The binder, an antibody Fv, covers a mostly helical surface of a phage tail assembly protein from Pseudomonadota, along with a short strand and loop near the beginning of the chain and the tail at its end. The target sequence may be just one domain of that protein. All structures and binding effects described here come from computation, not measurement.

Target: MSKQATAEVELDSPIKRDGGDVTTLTLRKPMSGELRGLSLADLLNLEVDAITRVLPRISTPVLTEQEARNMDPADLVACGGEISSFLLPKRLKG

Starting design: VH: QVHLVQSGSELKKPGASVKVSCKASGYSLTDLLIKWVRQAPGQGLEWMGWILPEFNLPAYAQGFTGRFVFSLDTSVDTAFLEISSLKTEDTGIYYCATIYIDDDDDDDDDGKVVSVWGRGTLVTVSS VL: QSVLTQPPSASGTPGQSVNISCSGSSSIIRHLYVYWYQQLPGTAPKLLIYRDNKRQSGVPDRFSGSKSDTSASLAISGLRSEDEADYYCATSPKTGIYTLFGGGTKLTVL

Co-folded model of the target and the binder:
Amino acid sequence: MSKQATAEVELDSPIKRDGGDVTTLTLRKPMSGELRGLSLADLLNLEVDAITRVLPRISTPVLTEQEARNMDPADLVACGGEISSFLLPKRLKG
Amino acid sequence: QVHLVQSGSELKKPGASVKVSCKASGYSLTDLLIKWVRQAPGQGLEWMGWILPEFNLPAYAQGFTGRFVFSLDTSVDTAFLEISSLKTEDTGIYYCATIYIDDDDDDDDDGKVVSVWGRGTLVTVSS
Amino acid sequence: QSVLTQPPSASGTPGQSVNISCSGSSSIIRHLYVYWYQQLPGTAPKLLIYRDNKRQSGVPDRFSGSKSDTSASLAISGLRSEDEADYYCATSPKTGIYTLFGGGTKLTVL
Repeated sequence: MSKQATAEVELDSPIKRDGGDVTTLTLRKPMSGELRGLSLADLLNLEVDAITRVLPRISTPVLTEQEARNMDPADLVACGGEISSFLLPKRLKG
Repeated sequence: QVHLVQSGSELKKPGASVKVSCKASGYSLTDLLIKWVRQAPGQGLEWMGWILPEFNLPAYAQGFTGRFVFSLDTSVDTAFLEISSLKTEDTGIYYCATIYIDDDDDDDDDGKVVSVWGRGTLVTVSS
Repeated sequence: QSVLTQPPSASGTPGQSVNISCSGSSSIIRHLYVYWYQQLPGTAPKLLIYRDNKRQSGVPDRFSGSKSDTSASLAISGLRSEDEADYYCATSPKTGIYTLFGGGTKLTVL
């Protein structure tokens, strides 16, 4: 059983929720099923629509689609960077 | 070590097609990321997109999703850019480029970044 | 949709230092790597600086890069006439895939 890679993102703009704001997201490496309907190329290019659709599938706490669509753009870029880092082979991370 | 050798200049009329080649040597094409970059006359560099041969996966920047096609022939280590329905605004120099980490040396560093560009292919589209 | 803004031109005299800036959205450039390219007249671009501040092999140490939350800068000390070129910043995610070029800066050495 392989360990699932994770990354933490501290949000510049916490997500408001009843019972307390979300200030940190833990993202896990997406499995192939979690990429279904998404373009790998769009994720690697930091396309906003791709990032916002994958986040609810891989975040802890689980985000809603509406929460992801309403995130601060800088926080989305931070999340997208970690997602892209999961998906690209080390030799190409020049 | 890696060299990217591009095909020669092209003179075309509007409505024609062109296919620019980018031959890799010194490294297997399947181990590279090939980026395509356009530079219109007197203008800056413009990202067109990339292709990952390992995954057979092209990606295009916004504005390059229609008439532009990236492809490969791995048997001759060559990447291609095809532009269909040429317009005069397609005139420019088209570069292929790659960047990767080369971990051949046993230095104290985390691997050495290698960046290589082709010399460019001038495509001129005029009526 | 991000825009990287560079001054269209810069100038200096031999022996001086010059800085070329590259500005983007403050939150976005903070989360991306910045690369610097030199394009000599009639030639392909050449990588000078990768990952904000690391000098490519063969690049003289008079070229250096730095980055803040809102901008990046290429510094060139001890200017020489052969430094006359166009200079581009570019950003990429941590993966090294480039996603955006700056508009370029024409450096003139007087």

Binder residues carry H: for the heavy chain or L: for the light chain, and target residues have no prefix. Numbering is sequential along each chain, not by an antibody scheme. Each mutant is made from the running best and compared with it, beginning with the starting design.

The first mutant combines H:Leu33Val in CDR-H1 with L:Pro93Lys in CDR-L3. H:Leu33 rests against Leu92, and L:Pro93 against Leu46. This variant is a drop, predicted to bind the target worse. Both new side chains keep those partners, but nearby L:Ile97 loses Leu44. Removing the rigid proline may loosen CDR-L3, though the smaller valine could also be responsible.

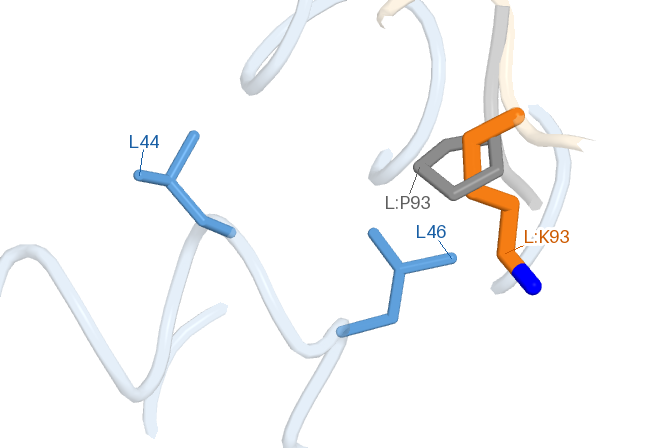
L:Pro93Lys beside Leu44 and Leu46, with the old side chain gray, the new one orange and target residues blue. These views use one predicted model apiece and draw its polar contacts as dashes; the text goes by what most predictions agree on, which may be fewer bonds.

H:Ile99Met in CDR-H3 comes with L:His31Arg in CDR-L1. The isoleucine touches Gly94, and the histidine lies over Ala74 and Ala78. In silico, affinity improves over the running best, and both changes are carried forward. H:Met99 stays on Gly94. L:Arg31 still covers the alanines, while adding salt bridges to Asp12 and Asp75 and a hydrogen bond to the Glu10 backbone. Elsewhere, H:Val113 and L:Arg51 pick up Gly94, and L:Ile28 meets Pro73. Arginine's long stem and positive tip plausibly suit a nonpolar patch edged with acids, but neither change is isolated.

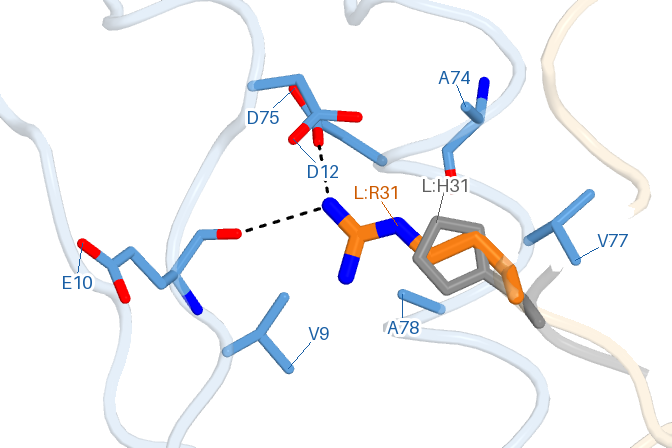
L:His31Arg among Val9, Glu10, Asp12, Ala74, Asp75, Val77 and Ala78.

The next mutant pairs H:Asp109Glu in CDR-H3 with L:Ile97Pro in CDR-L3. The aspartate only grazes Lys90, whereas the isoleucine sits against Leu44 and Leu88. If the binder takes on both, its predicted engagement with the target is preserved, and the running best stands. H:Glu109 finds no stable partner, and L:Pro97 retains both leucines. Gains around Asn45 accompany losses at Pro73 and Gly94, which may roughly cancel.

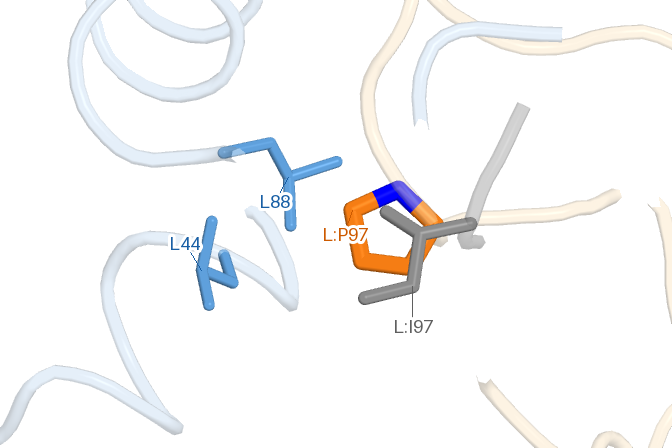
L:Ile97Pro with Leu44 and Leu88.

L:Ile97Leu swaps the same residue, between Leu44 and Leu88, for its isomer. Taken on its own, it is predicted to disfavor binding and is set aside. The leucine touches the same partners, but H:Trp50 loses its contact with Ala41 and its hydrogen bond to Asn45, and H:Val113 leaves Gly94. Isoleucine and proline both hold their bulk near the backbone. Leucine branches farther out, which may disturb the fit of the tryptophan.

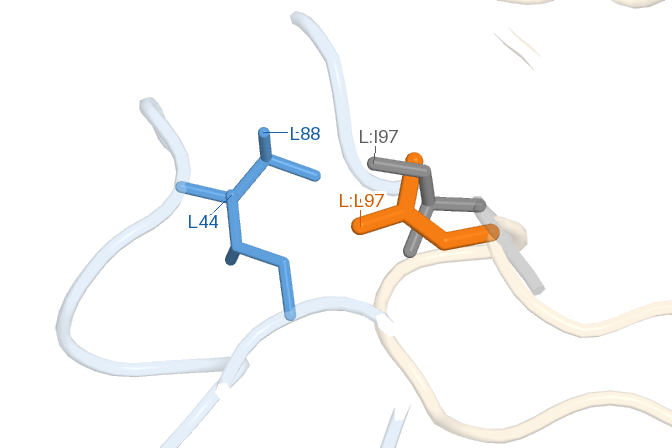
L:Ile97Leu with Leu44 and Leu88.

H:Ile101Arg changes a CDR-H3 residue that lies along Arg91 and Lys93 and forms a backbone-to-backbone hydrogen bond with Arg91. This variant is a keeper, predicted to bind better, and becomes the running best. The arginine preserves those contacts and adds a hydrogen bond to the Lys93 backbone. The backbones of H:Asp105 and H:Asp106 now bond to Lys90, while H:Leu33 slips from Leu92 and L:Arg51 from Lys93. Although this tail is itself basic, arginine probably fits because it can both lie along the chain and bond to its backbone.

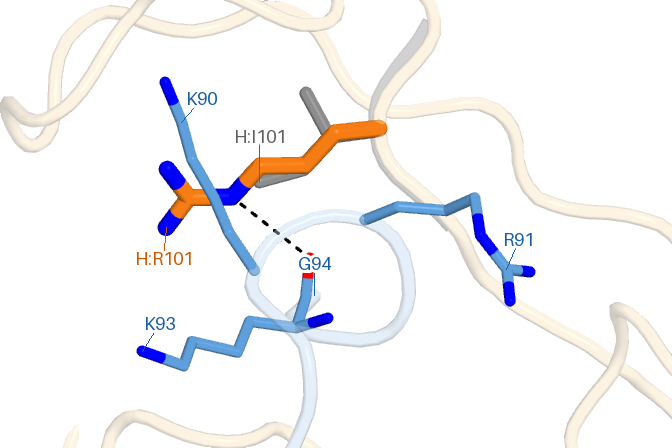
H:Ile101Arg alongside Lys90, Arg91, Lys93 and Gly94.

H:Asp105Ser removes a charge from the acidic stretch of CDR-H3, at a residue whose backbone bonds to Lys90. In silico, affinity is on par with the running best, so the aspartate stays. The serine has no lasting contact with the target, suggesting that this hydrogen bond contributes little.

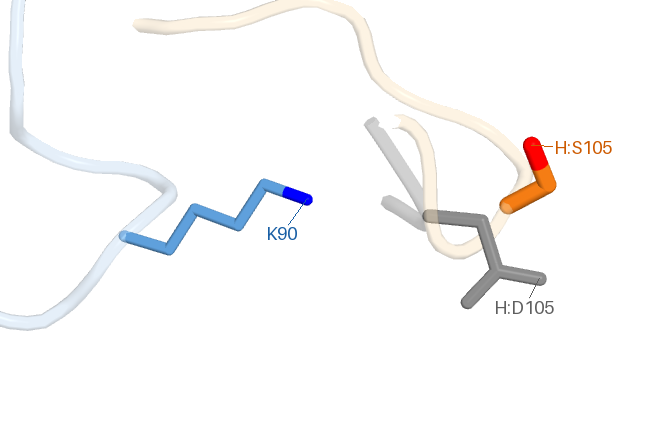
H:Asp105Ser near Lys90.

L:Tyr98Val shrinks a CDR-L3 residue that only brushes Leu44 and Asn45. With this change, predicted engagement is preserved, and the running best is unchanged. The valine settles against Asn45, and the backbone of framework residue H:Tyr60 bonds to it too, but H:Trp50 loses its close packing there. This looks like an even trade around one target residue.

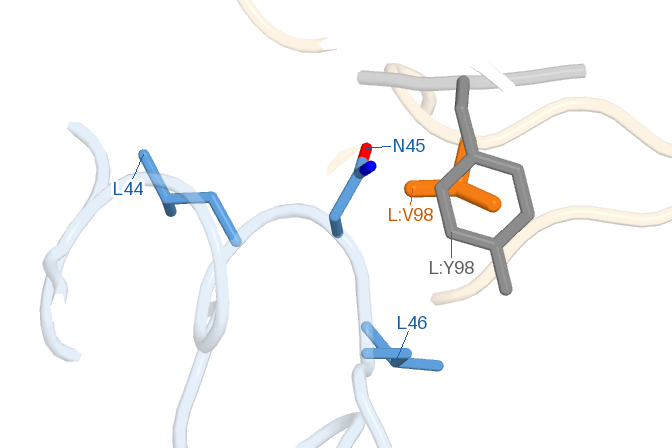
L:Tyr98Val beside Leu44, Asn45 and Leu46.

H:Asp106Ser tests the other CDR-H3 aspartate whose backbone bonds to Lys90. By itself, it appears binding-neutral in the prediction and is not adopted. Serine keeps the bond, as any similar backbone could, so the carboxylate seems dispensable. Arg91 meanwhile gains a salt bridge with H:Glu54 and loses a hydrogen bond with the H:Asp31 backbone.

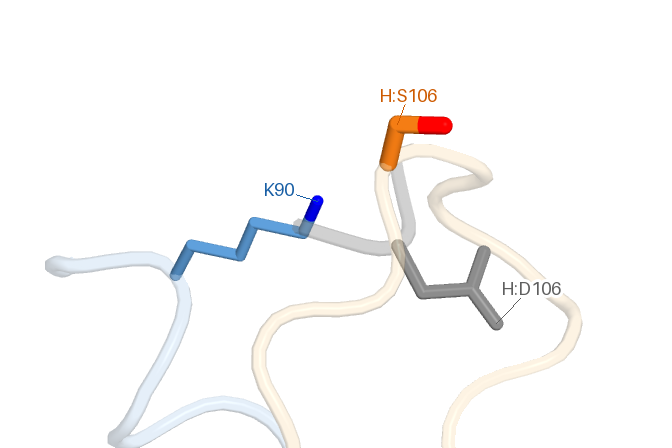
H:Asp106Ser near Lys90.

H:Leu33Met is combined with L:Arg31Ser. The leucine is by now only loosely near Leu88 and Leu92. The arginine covers Ala74 and Ala78, pairs with Asp12 and Asp75, and bonds to the backbones of Glu10 and Ala74. This one is a drop, with much weaker predicted binding. H:Met33 is as marginal as the leucine. L:Ser31 keeps the Ala74 hydrogen bond and touches Val77, but gives up the salt bridges, the Glu10 bond and the packing over the alanines. Leaving that patch uncovered is the likelier cause, though a cost from methionine cannot be excluded.

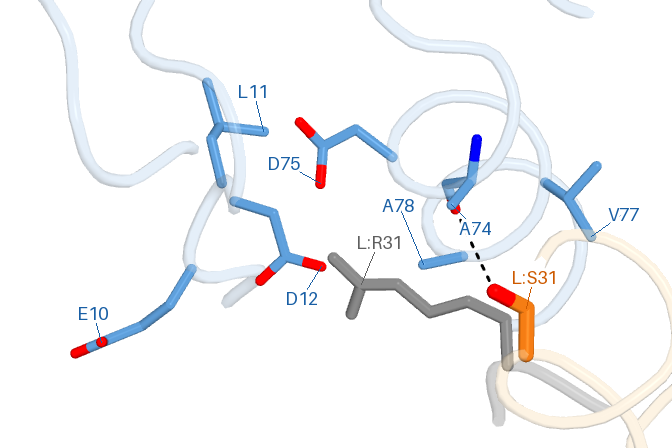
L:Arg31Ser among Glu10, Leu11, Asp12, Ala74, Asp75, Val77 and Ala78.

H:Met99Glu puts a charge where methionine contacts Gly94. Computed affinity is level with the running best, which keeps its methionine. The glutamate only skims Leu92 and Gly94, so close packing here seems unimportant. This hints that L:His31Arg supplied more of the earlier gain than H:Ile99Met did.

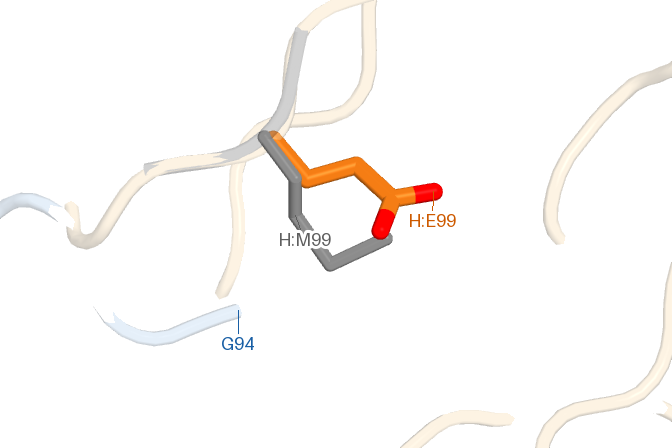
H:Met99Glu near Gly94.

L:Arg31Pro comes with L:Tyr98Phe. The arginine again spans the alanines and the acidic residues beside them, and the tyrosine lightly touches Leu44 and Asn45. If the binder takes on this pair, its engagement is expected to be preserved, and neither change is retained. L:Pro31 loses all of arginine's polar bonds but covers Ala74, Val77 and Ala78. L:Phe98 packs against Asn45 and Leu46, L:Ser27 gains Pro73 and Ala74, and L:Arg30 moves closer against Asp12. The salt bridges of L:Arg31 are therefore not indispensable in this combination. Set beside the serine mutant, this suggests that covering the nonpolar patch matters, although phenylalanine may be offsetting a loss.

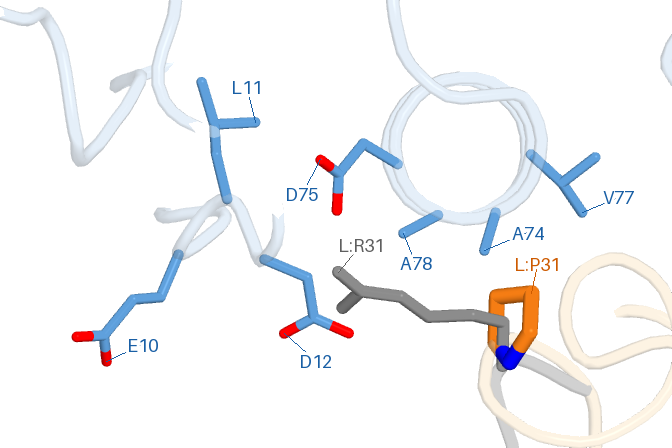
L:Arg31Pro among Glu10, Leu11, Asp12, Ala74, Asp75, Val77 and Ala78.

H:Tyr100Phe removes the hydroxyl from a CDR-H3 residue in faint contact with Arg91. Taken alone, it is modelled as binding-neutral, and tyrosine stays. The phenylalanine is similarly peripheral to Arg91 and Lys93, so the hydroxyl probably does little for the interface.

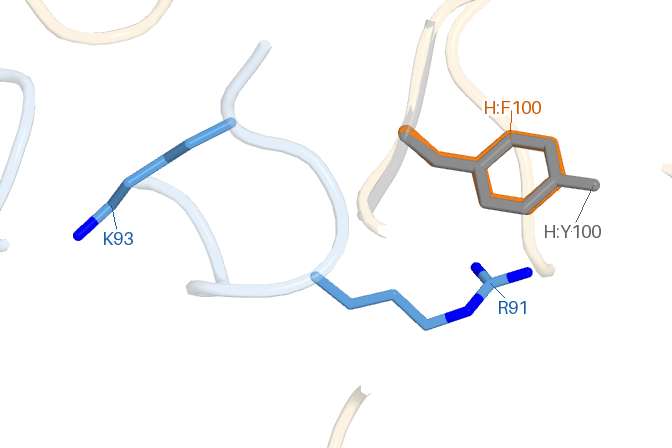
H:Tyr100Phe near Arg91 and Lys93.

H:Arg101Thr is paired with L:Ile97Leu. The arginine lies along Arg91 and Lys93 and bonds to their backbones, while the isoleucine contacts Leu44 and Leu88. The variant is a drop, predicted to bind far worse. H:Thr101 keeps the hydrogen bonds but no longer lies against Lys93. L:Leu97 keeps its partners, yet H:Trp50 again loses Ala41 and Asn45. The leucine was already unfavorable alone on an earlier design, and the larger decline here suggests that threonine's short reach adds to the cost.

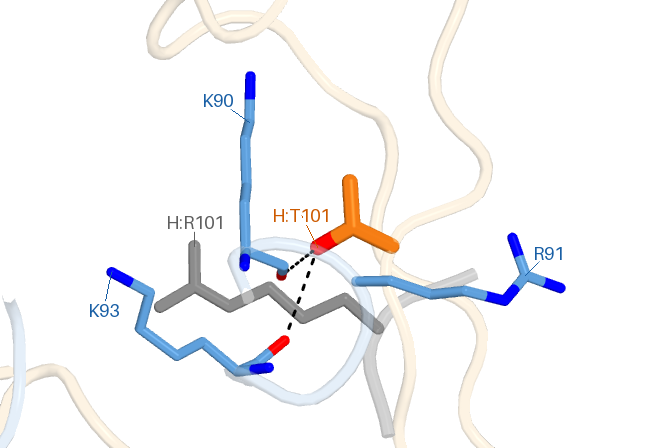
H:Arg101Thr alongside Lys90, Arg91 and Lys93.

H:Arg101Ile restores the original residue at that position along Arg91 and Lys93, and comes with L:Thr95Leu in CDR-L3. The threonine nestles against Ser84, Ser85 and Leu88, with a backbone-to-backbone hydrogen bond to Gly94. In silico, affinity declines relative to the running best, and the pair is discarded. H:Ile101 keeps Arg91 and touches Gly94 but loses Lys93, and the CDR-H3 bonds to Lys90 disappear. L:Leu95 touches Ser85 and Lys93, giving up Ser84, Leu88 and the Gly94 bond. Undoing a favorable change could explain the decline by itself, so the cost of the bulkier leucine is uncertain.

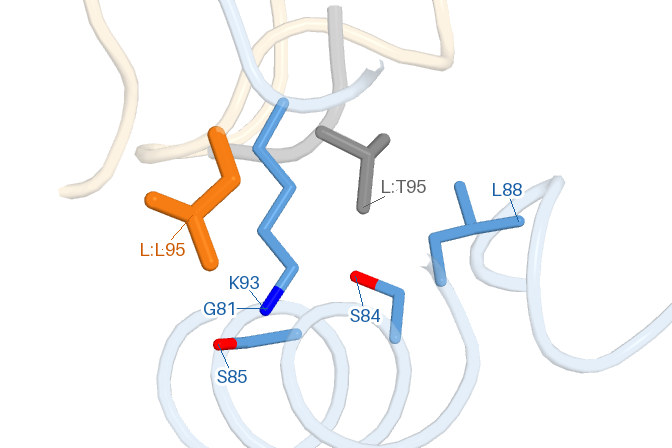
L:Thr95Leu with Gly81, Ser84, Ser85, Leu88 and Lys93.

L:Leu32Pro alters the CDR-L1 residue that sits against Val77. With this change, predicted engagement is severely impaired, and the leucine stays. Proline hardly reaches Val77, and no other contact shifts appreciably. Lost hydrophobic packing is a plausible cause, but the contacts alone do not explain so large a decline. Proline may also strain the loop at this position.

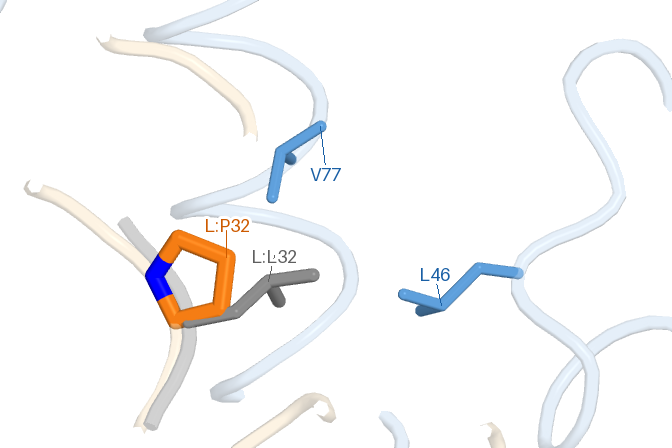
L:Leu32Pro near Leu46 and Val77.

H:Trp50Ile in CDR-H2 comes with L:Tyr98Ala. The tryptophan spreads over Ala41, Leu44 and Asn45 and hydrogen-bonds to Asn45, while the tyrosine sits at the edge of Leu44 and Asn45. Taken together, the changes are predicted to disfavor binding and are not kept. H:Ile50 makes no consistent contact, and L:Ala98 remains marginal. New contacts from H:Leu52, H:Ala59 and H:Tyr60 evidently do not compensate, and H:Arg101 loses its packing with Lys93. Since L:98 has tolerated valine, losing the broad indole ring and its hydrogen-bond donor is the more likely explanation.

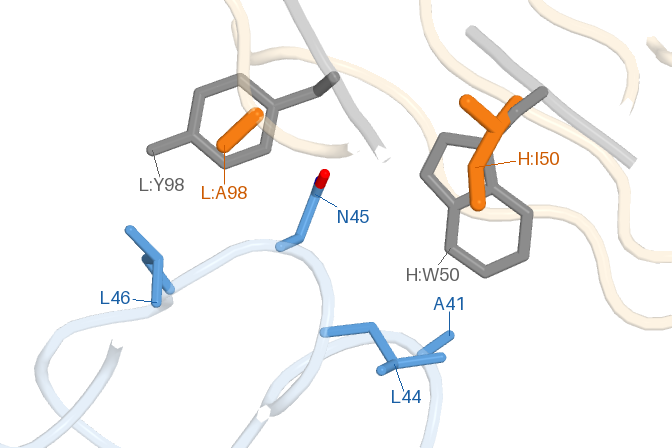
H:Trp50Ile and L:Tyr98Ala with Ala41, Leu44, Asn45 and Leu46.

H:Phe55Trp in CDR-H2 is combined with L:Tyr98Val. The phenylalanine has no regular target partner, and the tyrosine just brushes Leu44 and Asn45. This variant is a keeper, predicted to bind better, and both changes enter the running best. H:Trp55 reaches Pro89. L:Val98 repeats its earlier trade around Asn45, and L:Ile97 loses Leu44. Valine alone was neutral on this same design, so the gain probably comes from tryptophan, whose larger ring suits the flat face of a proline. The two changes could still be cooperating.

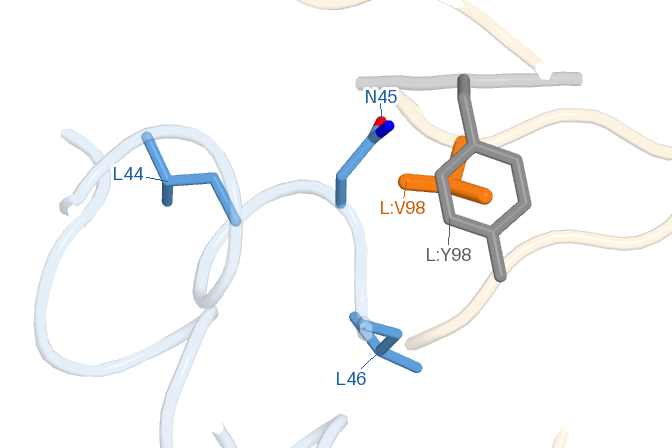
L:Tyr98Val beside Leu44, Asn45 and Leu46.

That mutant is the overall best, carrying H:Phe55Trp, H:Ile99Met, H:Ile101Arg, L:His31Arg and L:Tyr98Val. Its predicted binding is far better than that of the starting design, and its interface is modelled with confidence.

Final design: VH: QVHLVQSGSELKKPGASVKVSCKASGYSLTDLLIKWVRQAPGQGLEWMGWILPEWNLPAYAQGFTGRFVFSLDTSVDTAFLEISSLKTEDTGIYYCATMYRDDDDDDDDDGKVVSVWGRGTLVTVSS VL: QSVLTQPPSASGTPGQSVNISCSGSSSIIRRLYVYWYQQLPGTAPKLLIYRDNKRQSGVPDRFSGSKSDTSASLAISGLRSEDEADYYCATSPKTGIVTLFGGGTKLTVL

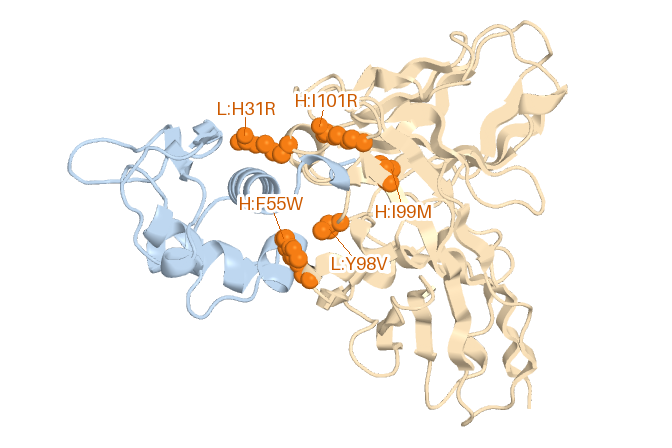
The whole final complex, with the target pale blue, the binder pale orange and side chains that differ from the start as orange spheres.

For this target, the predictions favor nonpolar cover over Ala74, Val77 and Ala78, with leucine at L:32 and a side chain at L:31 that spans the alanines. Arginine does this while also pairing with Asp12 and Asp75, and proline is tolerated alongside L:Phe98. Around Ala41, Leu44 and Asn45, they favor tryptophan at H:50, supported by a compact residue such as isoleucine at L:97, which also meets Leu88. Along the tail, they favor arginine at H:101 for its reach and backbone bonding, and probably tryptophan at H:55 against Pro89.

H:99, H:100, H:105, H:106 and L:98 accept at least some substitution with little predicted effect. The clearest changes to avoid are proline at L:32 and leucine at L:97. Serine at L:31, threonine at H:101 and isoleucine at H:50 also look unfavorable, and L:Pro93 and L:Thr95 are safer left in place, though this evidence comes only from paired changes.